Q: How can a small protein grip an exposed strand edge, where backbone groups need hydrogen-bond partners and greasy side chains lie among charged ones? That is the problem at this site on crossover junction endodeoxyribonuclease RusA, from an uncultured Caudovirales phage.

The target sequence is: MIATLQLPLTPSMNTYWRNFRGRTVLSQAGRDYKLAVQEYVTINNIPSFGSSRLHAIITVFPRDKRKIDLDNRLKGLFDALQDAGVYDDDSQFDLIQIARGKIKPGGGCTIVINELSE

The starting minibinder, of 67 residues, is: QGEVIFVVKRRDGERVVRELSKNLDVSIEVELNPDTARLRGTFDADDEEAKERVIAEALEVAQKAIQ

Predicted starting complex, target first:
Amino acid sequence: MIATLQLPLTPSMNTYWRNFRGRTVLSQAGRDYKLAVQEYVTINNIPSFGSSRLHAIITVFPRDKRKIDLDNRLKGLFDALQDAGVYDDDSQFDLIQIARGKIKPGGGCTIVINELSE
Amino acid sequence: QGEVIFVVKRRDGERVVRELSKNLDVSIEVELNPDTARLRGTFDADDEEAKERVIAEALEVAQKAIQ
């Protein structure tokens, strides 16, 4: 099974989460991103991979010329997809491939999820 | 400057990557940790042949590590 999702650029980890009284909590930007992902999954009928072993191929499209850390964008993306029911747990990803794409107005993120055989 | 990153997150995948990485192109950097292995390939963004070679070589190692 394979799914291709074209999503908004994930907020950076420093923006997605914030510290409140010594606890890591979801920021407003994080809540907005999760809502956008949930809406995308519902509208596009993205299937659930359940507990299968997964491979992710990710392209991050920056919104401008500023450098972004590719790793910094993954945790929020995986958290939002998990909450949207695309898979049970992001530990299911045995292999993750990440590349930087071209600058795109507003930025963006493409993820291809492949089910791996056992 | 072009860049691709592969992260192998499988038990014992680190051992497989260590063994196979002995023959990797020098443009592929490998970082090994107990439960993960990270392969980072760099190439001239305008050199499509180098990009394809770097991706194919790193991907072959990563796929073998998750079998």

A: Every structure and binding outcome here comes from computation, not experiment. The binder lays its first strand along that edge, pairing the backbones of its I5, V7 and K9 with target I98, I96 and D94. Its second helix covers target L95, while its E3 and R38 form salt bridges with target R100 and D71.

Q: What happens when the binder takes K to R at position 9 and I to M at position 66?

A: The variant is a poorer predicted binder. R9, on the first strand, adds a hydrogen bond to the backbone of target D90, but M66, on the second helix, loses target R53 and L116. Those losses may outweigh the gain.

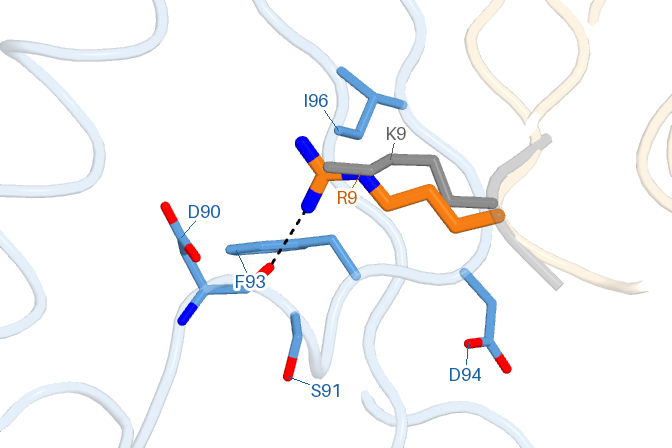
K to R at position 9, with the old side chain gray, the new one orange, and target D90, S91, F93, D94 and I96 blue. Dashes in these pictures mark polar contacts in a single prediction; some don't hold up in repeat predictions, and the text doesn't count them.

Q: And R to E at position 10, R to E at position 38 and I to V at position 66?

A: The calculation strongly disfavors this and finds no reliable placement. Position 10 sheds a positive charge near target R53, but position 38, on the third strand, would turn its salt bridge with target D71 into repulsion, a plausible cost.

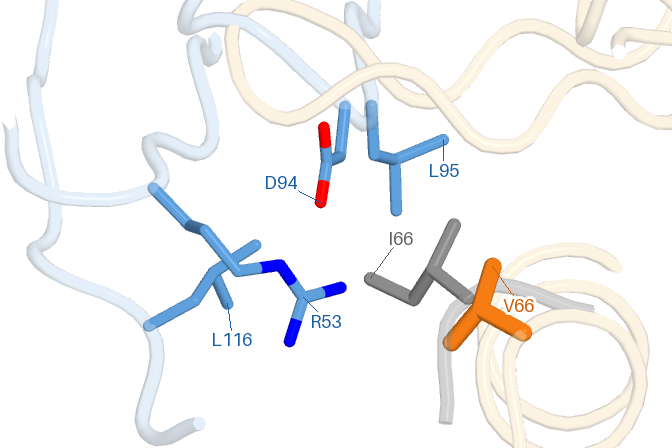
I to V at position 66, overlaid on the earlier pose near target R53, D94, L95 and L116.

Q: What about E to D at position 3, L to Y at position 59 and A to W at position 62?

A: Predicted binding is far poorer, with no trustworthy structure. The shorter acid may fall short of target R100, and the two large rings on the second helix may crowd target L95.

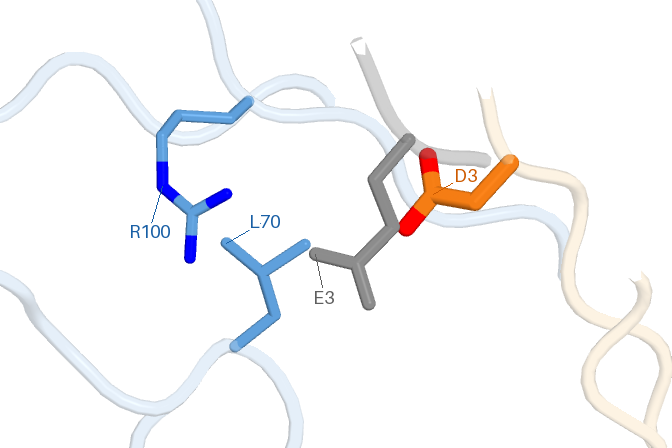
E to D at position 3, overlaid on the earlier pose near target L70 and R100.

Q: How do F to L at position 6 and V to I at position 7 fare?

A: They are favored by the calculation, and this variant replaces the start as the running best. I7 keeps its backbone bond to target I96 and now touches I98, suggesting that its extra carbon fills hydrophobic space. L6 keeps target Q97 but leaves L95. Further along the strand, binder K9 trades backbone pairing with target D94 for a bond to the backbone of S91. Neither swap can take sole credit.

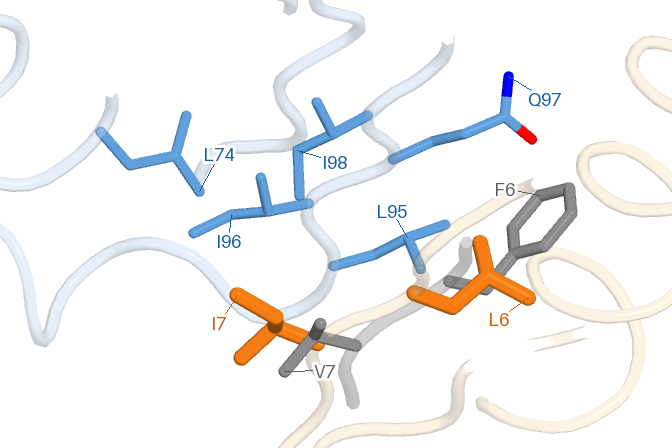
V to I at position 7 and F to L at position 6, with target L74 and L95 through I98.

Q: What of I to F at position 5 with L to T at position 59?

A: That pair is computed to be unfavorable. F5 meets target L70 and I98 just as isoleucine does. T59 hydrogen-bonds to target Q97 but no longer reaches I57, so the helix may be giving up useful nonpolar contact.

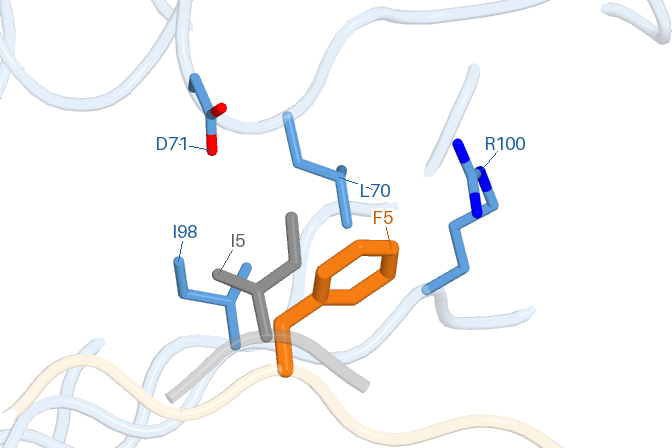
I to F at position 5, with target L70, D71, I98 and R100.

Q: Suppose the swaps are T to G at position 36, R to K at position 38 and Q to L at position 63?

A: The result is a much poorer predicted binder. On the helix, L63 adds contact with target L95, while K38 retains the salt bridge to target D71 without arginine's close packing. Position 36 has no lasting target contact, though glycine could loosen the third strand.

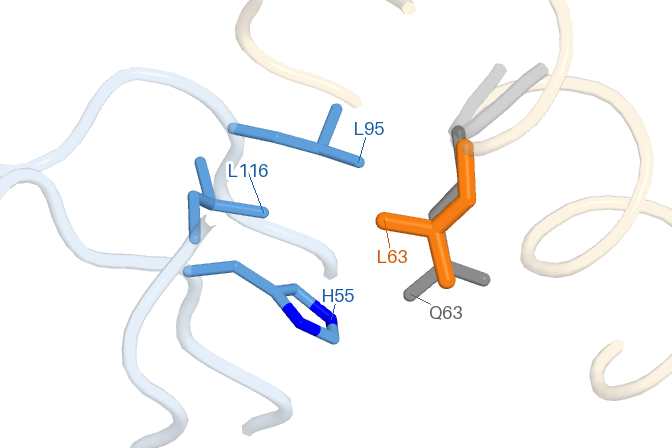
Q to L at position 63, with target H55, L95 and L116.

Q: And I to W at position 5, again with L to T at position 59?

A: This is disfavored by the calculation. W5 spreads onto target D71, where binder R38 loses its packing, perhaps displaced by the ring. T59 again misses target I57. Because both aromatic variants at position 5 include threonine, the rings cannot be judged alone.

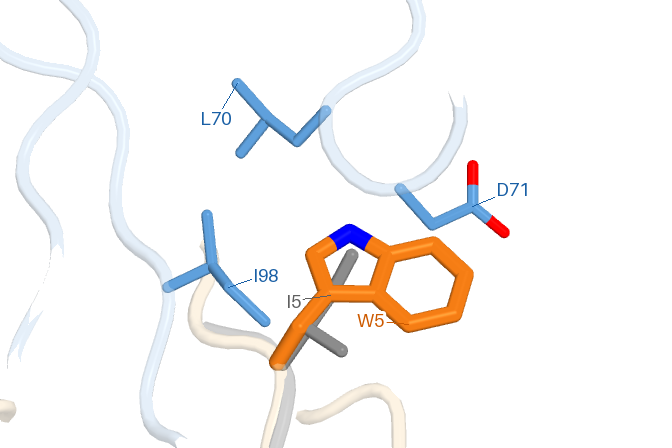
I to W at position 5, with target L70, D71 and I98.

Q: What comes of K to Y at position 9 and L to Y at position 59?

A: They are computed to be highly unfavorable, leaving the binder's placement uncertain. In the running best, K9 engages target S91 and D94, and L59 fits against target I57 and Q97. A rigid ring may suit either spot badly.

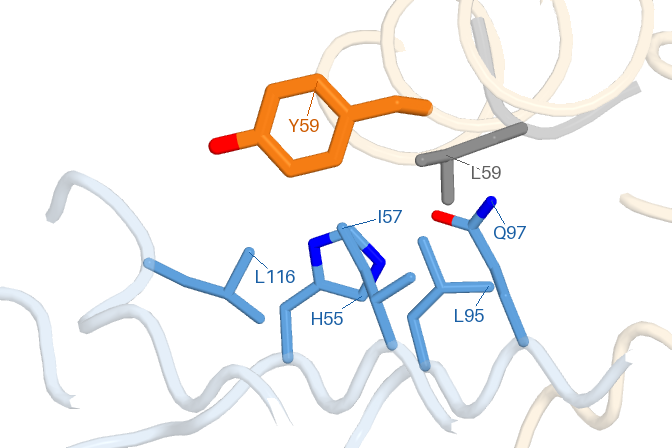
L to Y at position 59, with target H55, I57, L95, Q97 and L116.

Q: How about V to I at position 4, L to K at position 6 and I to L at position 55?

A: The calculation heavily disfavors them, and no dependable complex emerges. Beforehand, binder V4 and L6 rest on target Q97, and binder I55 on target A99. Burying lysine's charge is the likeliest difficulty, since the other swaps are conservative.

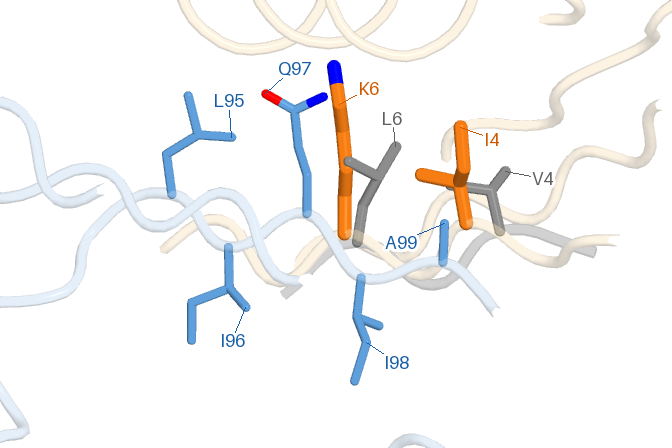
L to K at position 6 and V to I at position 4, with target L95 through A99.

Q: What do L to F at position 6 and L to K at position 59 do?

A: Predicted binding is about unchanged, so the running best stays. F6 regains target L95, and K59 preserves leucine's contacts with target I57 and Q97. Lysine's long carbon stem may stand in for leucine here.

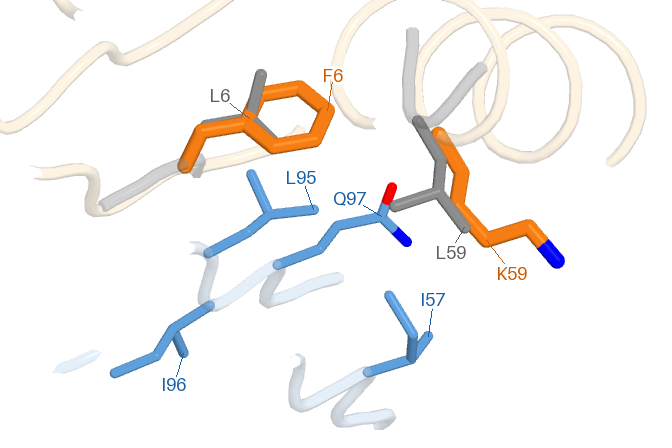
L to K at position 59 and L to F at position 6, with target I57 and L95 through Q97.

Q: And R to P at position 38 with Q to D at position 63?

A: This is a far poorer predicted binder, without a convincing bound arrangement. Proline cannot form the salt bridge to target D71 and tends to disrupt strands. Aspartate also brings a charge to where glutamine lies against target H55.

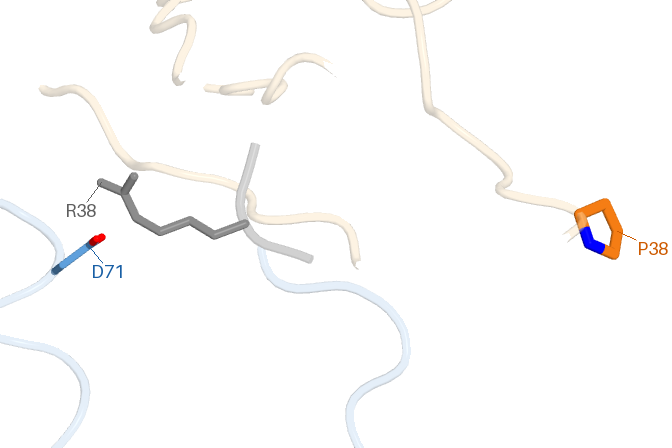
R to P at position 38, overlaid on the earlier pose near target D71.

Q: What follows from I to V at position 7, K to L at position 9 and I to V at position 66?

A: Together they are strongly disfavored by the calculation. The new contacts cannot be modelled reliably, but the swaps shorten side chains that touch target I98 and L95 and remove a positive charge beside target D94. Any of these could matter.

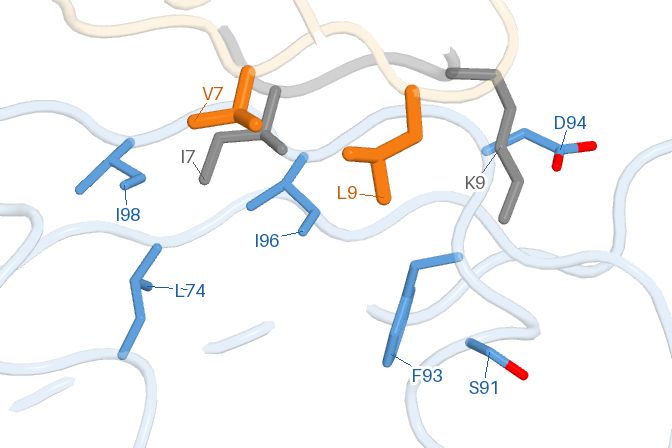
I to V at position 7 and K to L at position 9, with target S91, D94, I96 and I98.

Q: What about Q to L at position 63 with I to L at position 66?

A: The calculation is roughly indifferent, and neither swap is kept. L63 adds target L95 to its contact with H55, and L66 stays on L95. Binder K9 loses its packing against target D94, possibly offsetting the gain.

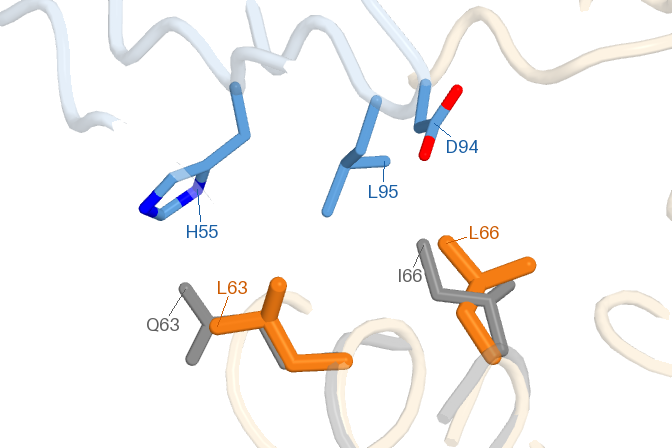
Q to L at position 63 and I to L at position 66, with target H55, D94 and L95.

Q: And I to L at position 55, A to T at position 58 and Q to L at position 63?

A: This variant is a better predicted binder, and all three helix swaps enter the running best. L55 still rests on target A99, T58 only grazes target Q97, and L63 spans target H55 and L95. Binder V8 also reaches L95, and binder K51 bonds to the backbone of target R100, although binder I66 leaves L95. The helix may sit better overall, but no single swap is shown to be responsible.

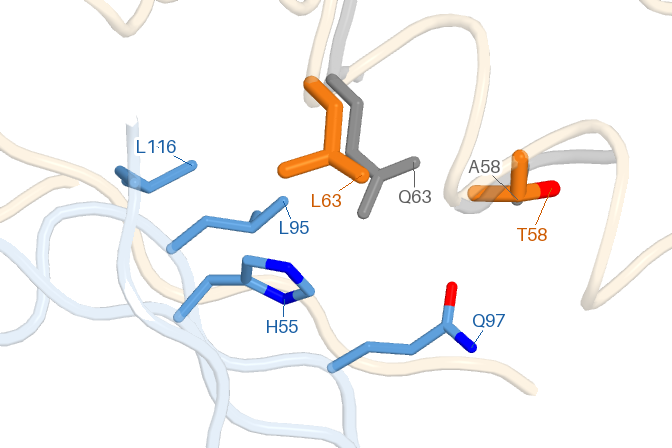
Q to L at position 63 and A to T at position 58, with target H55, L95, Q97 and L116.

Q: How do R to Y at position 38, E to D at position 48 and L to V at position 55 compare?

A: They are computed to be unfavorable. Y38 offers target D71 a neutral hydrogen bond in place of a salt bridge, probably a weaker match for an acid. The shorter D48 and V55 still touch target K102 and A99, but binder K51 loses its bond to target R100.

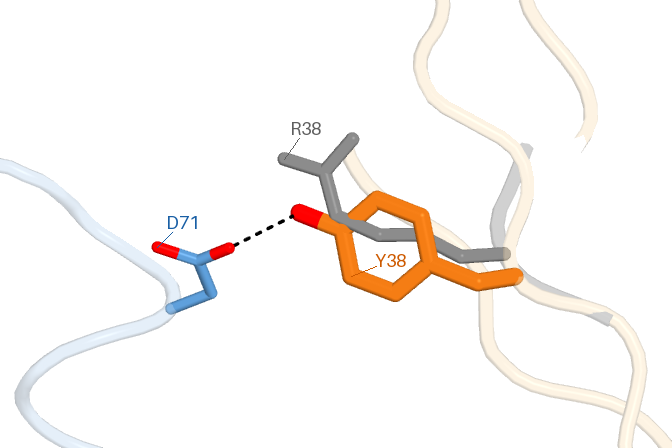
R to Y at position 38, with target D71.

Q: What of K to S at position 9, R to K at position 38 and L to D at position 63?

A: Predicted binding is poorer. S9 loses the bond to target S91 and scarcely reaches D94, while K38 keeps its hold on target D71. D63 leaves target L95, as do binder L6 and V8. Binder L59 and I66 pick up that leucine, apparently without making up the difference.

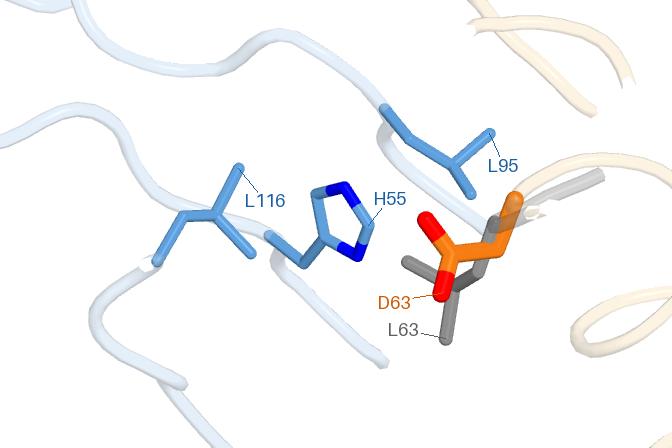
L to D at position 63, with target H55, L95 and L116.

Q: Suppose the variant has L to V at position 6, E to W at position 48 and L to Q at position 55?

A: It is computed to be about neutral, and the running best stands. The smaller V6 largely withdraws from target L95 and Q97. W48 lies across target R100, G101 and K102, and Q55 keeps target A99 while adding a backbone hydrogen bond with Q97. Gains and losses may cancel.

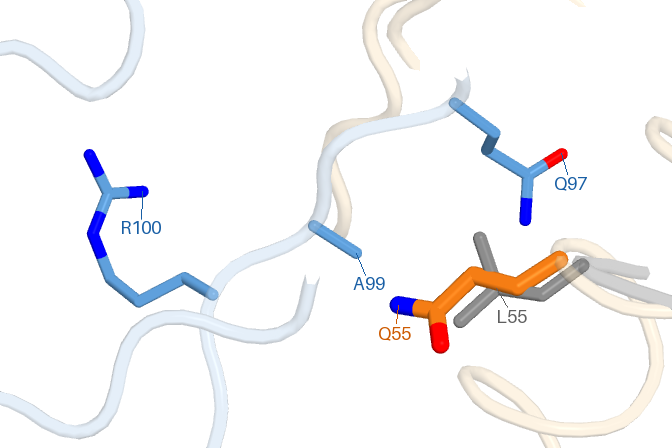
L to Q at position 55, with target Q97, A99 and R100.

Q: And I to D at position 5, L to E at position 6 and L to F at position 63?

A: The calculation disfavors these by a wide margin and settles on no clear complex. Two acids replace side chains that cover target L70, I98 and L95, where burying charge is probably costly. The effect of a ring near target H55 cannot be separated out.

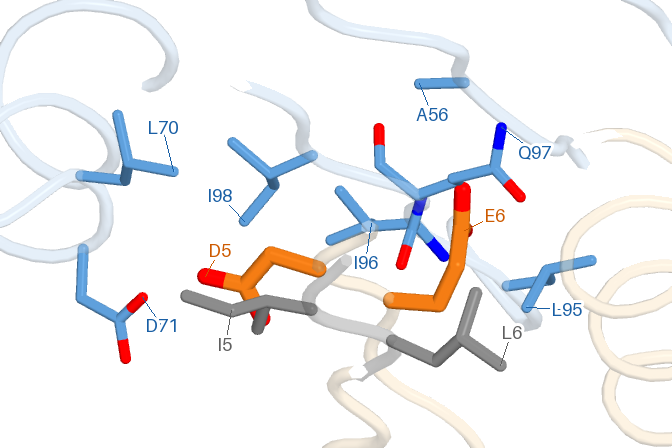
I to D at position 5 and L to E at position 6, overlaid on the earlier pose near target L70, D71 and L95 through I98.

Q: What about L to I at position 32, A to G at position 37 and R to K at position 38?

A: That makes a much poorer predicted binder. K38 keeps the salt bridge with target D71 but loses its packing, and binder L6 leaves target L95, while binder R40 gains a salt bridge to target D69. The contacts hardly explain so large a drop. Positions 32 and 37 make no persistent target contact, so their swaps may disturb the binder's own sheet.

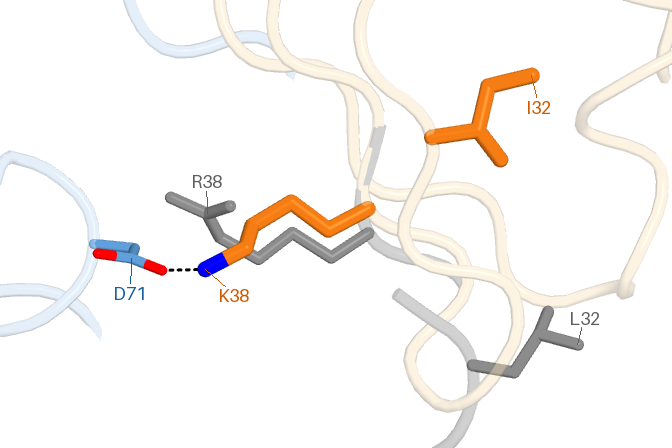
R to K at position 38 and L to I at position 32, with target D71.

Q: Which design is best overall?

A: The one combining F to L at position 6, V to I at position 7, I to L at position 55, A to T at position 58 and Q to L at position 63. It is a far better predicted binder than the start, with a confidently modelled interface.

Its sequence is: QGEVILIVKRRDGERVVRELSKNLDVSIEVELNPDTARLRGTFDADDEEAKERVLAETLEVALKAIQ

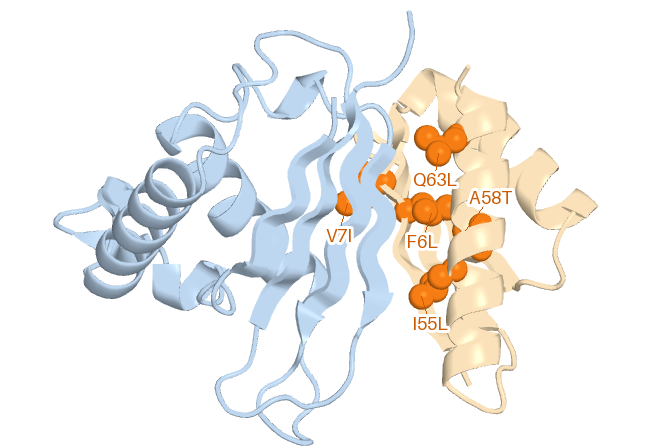
The whole final complex, with the target pale blue, the binder pale orange and side chains that differ from the start as orange spheres.

Q: What does this target want from a binder?

A: The predictions favor a strand that pairs with target I96 and I98 and carries nonpolar side chains at binder positions 5 through 8, with isoleucine at 5 and 7 in the best design. Charges flank that core: binder E3 by target R100, binder K9 by target D94, and binder R38 on target D71. Every variant replacing R38 is disfavored, though always alongside other swaps.

On the helix, the predictions favor a long, nonaromatic side chain at position 59 for target I57 and Q97, and leucines at 55 and 63, introduced together with T58, for target A99, H55 and L95. They argue against charges at binder positions 5 and 6, aspartate at 63, threonine or tyrosine at 59, valine at 66, and glycine or proline in the third strand. Each of those warnings rests on swaps made in combination.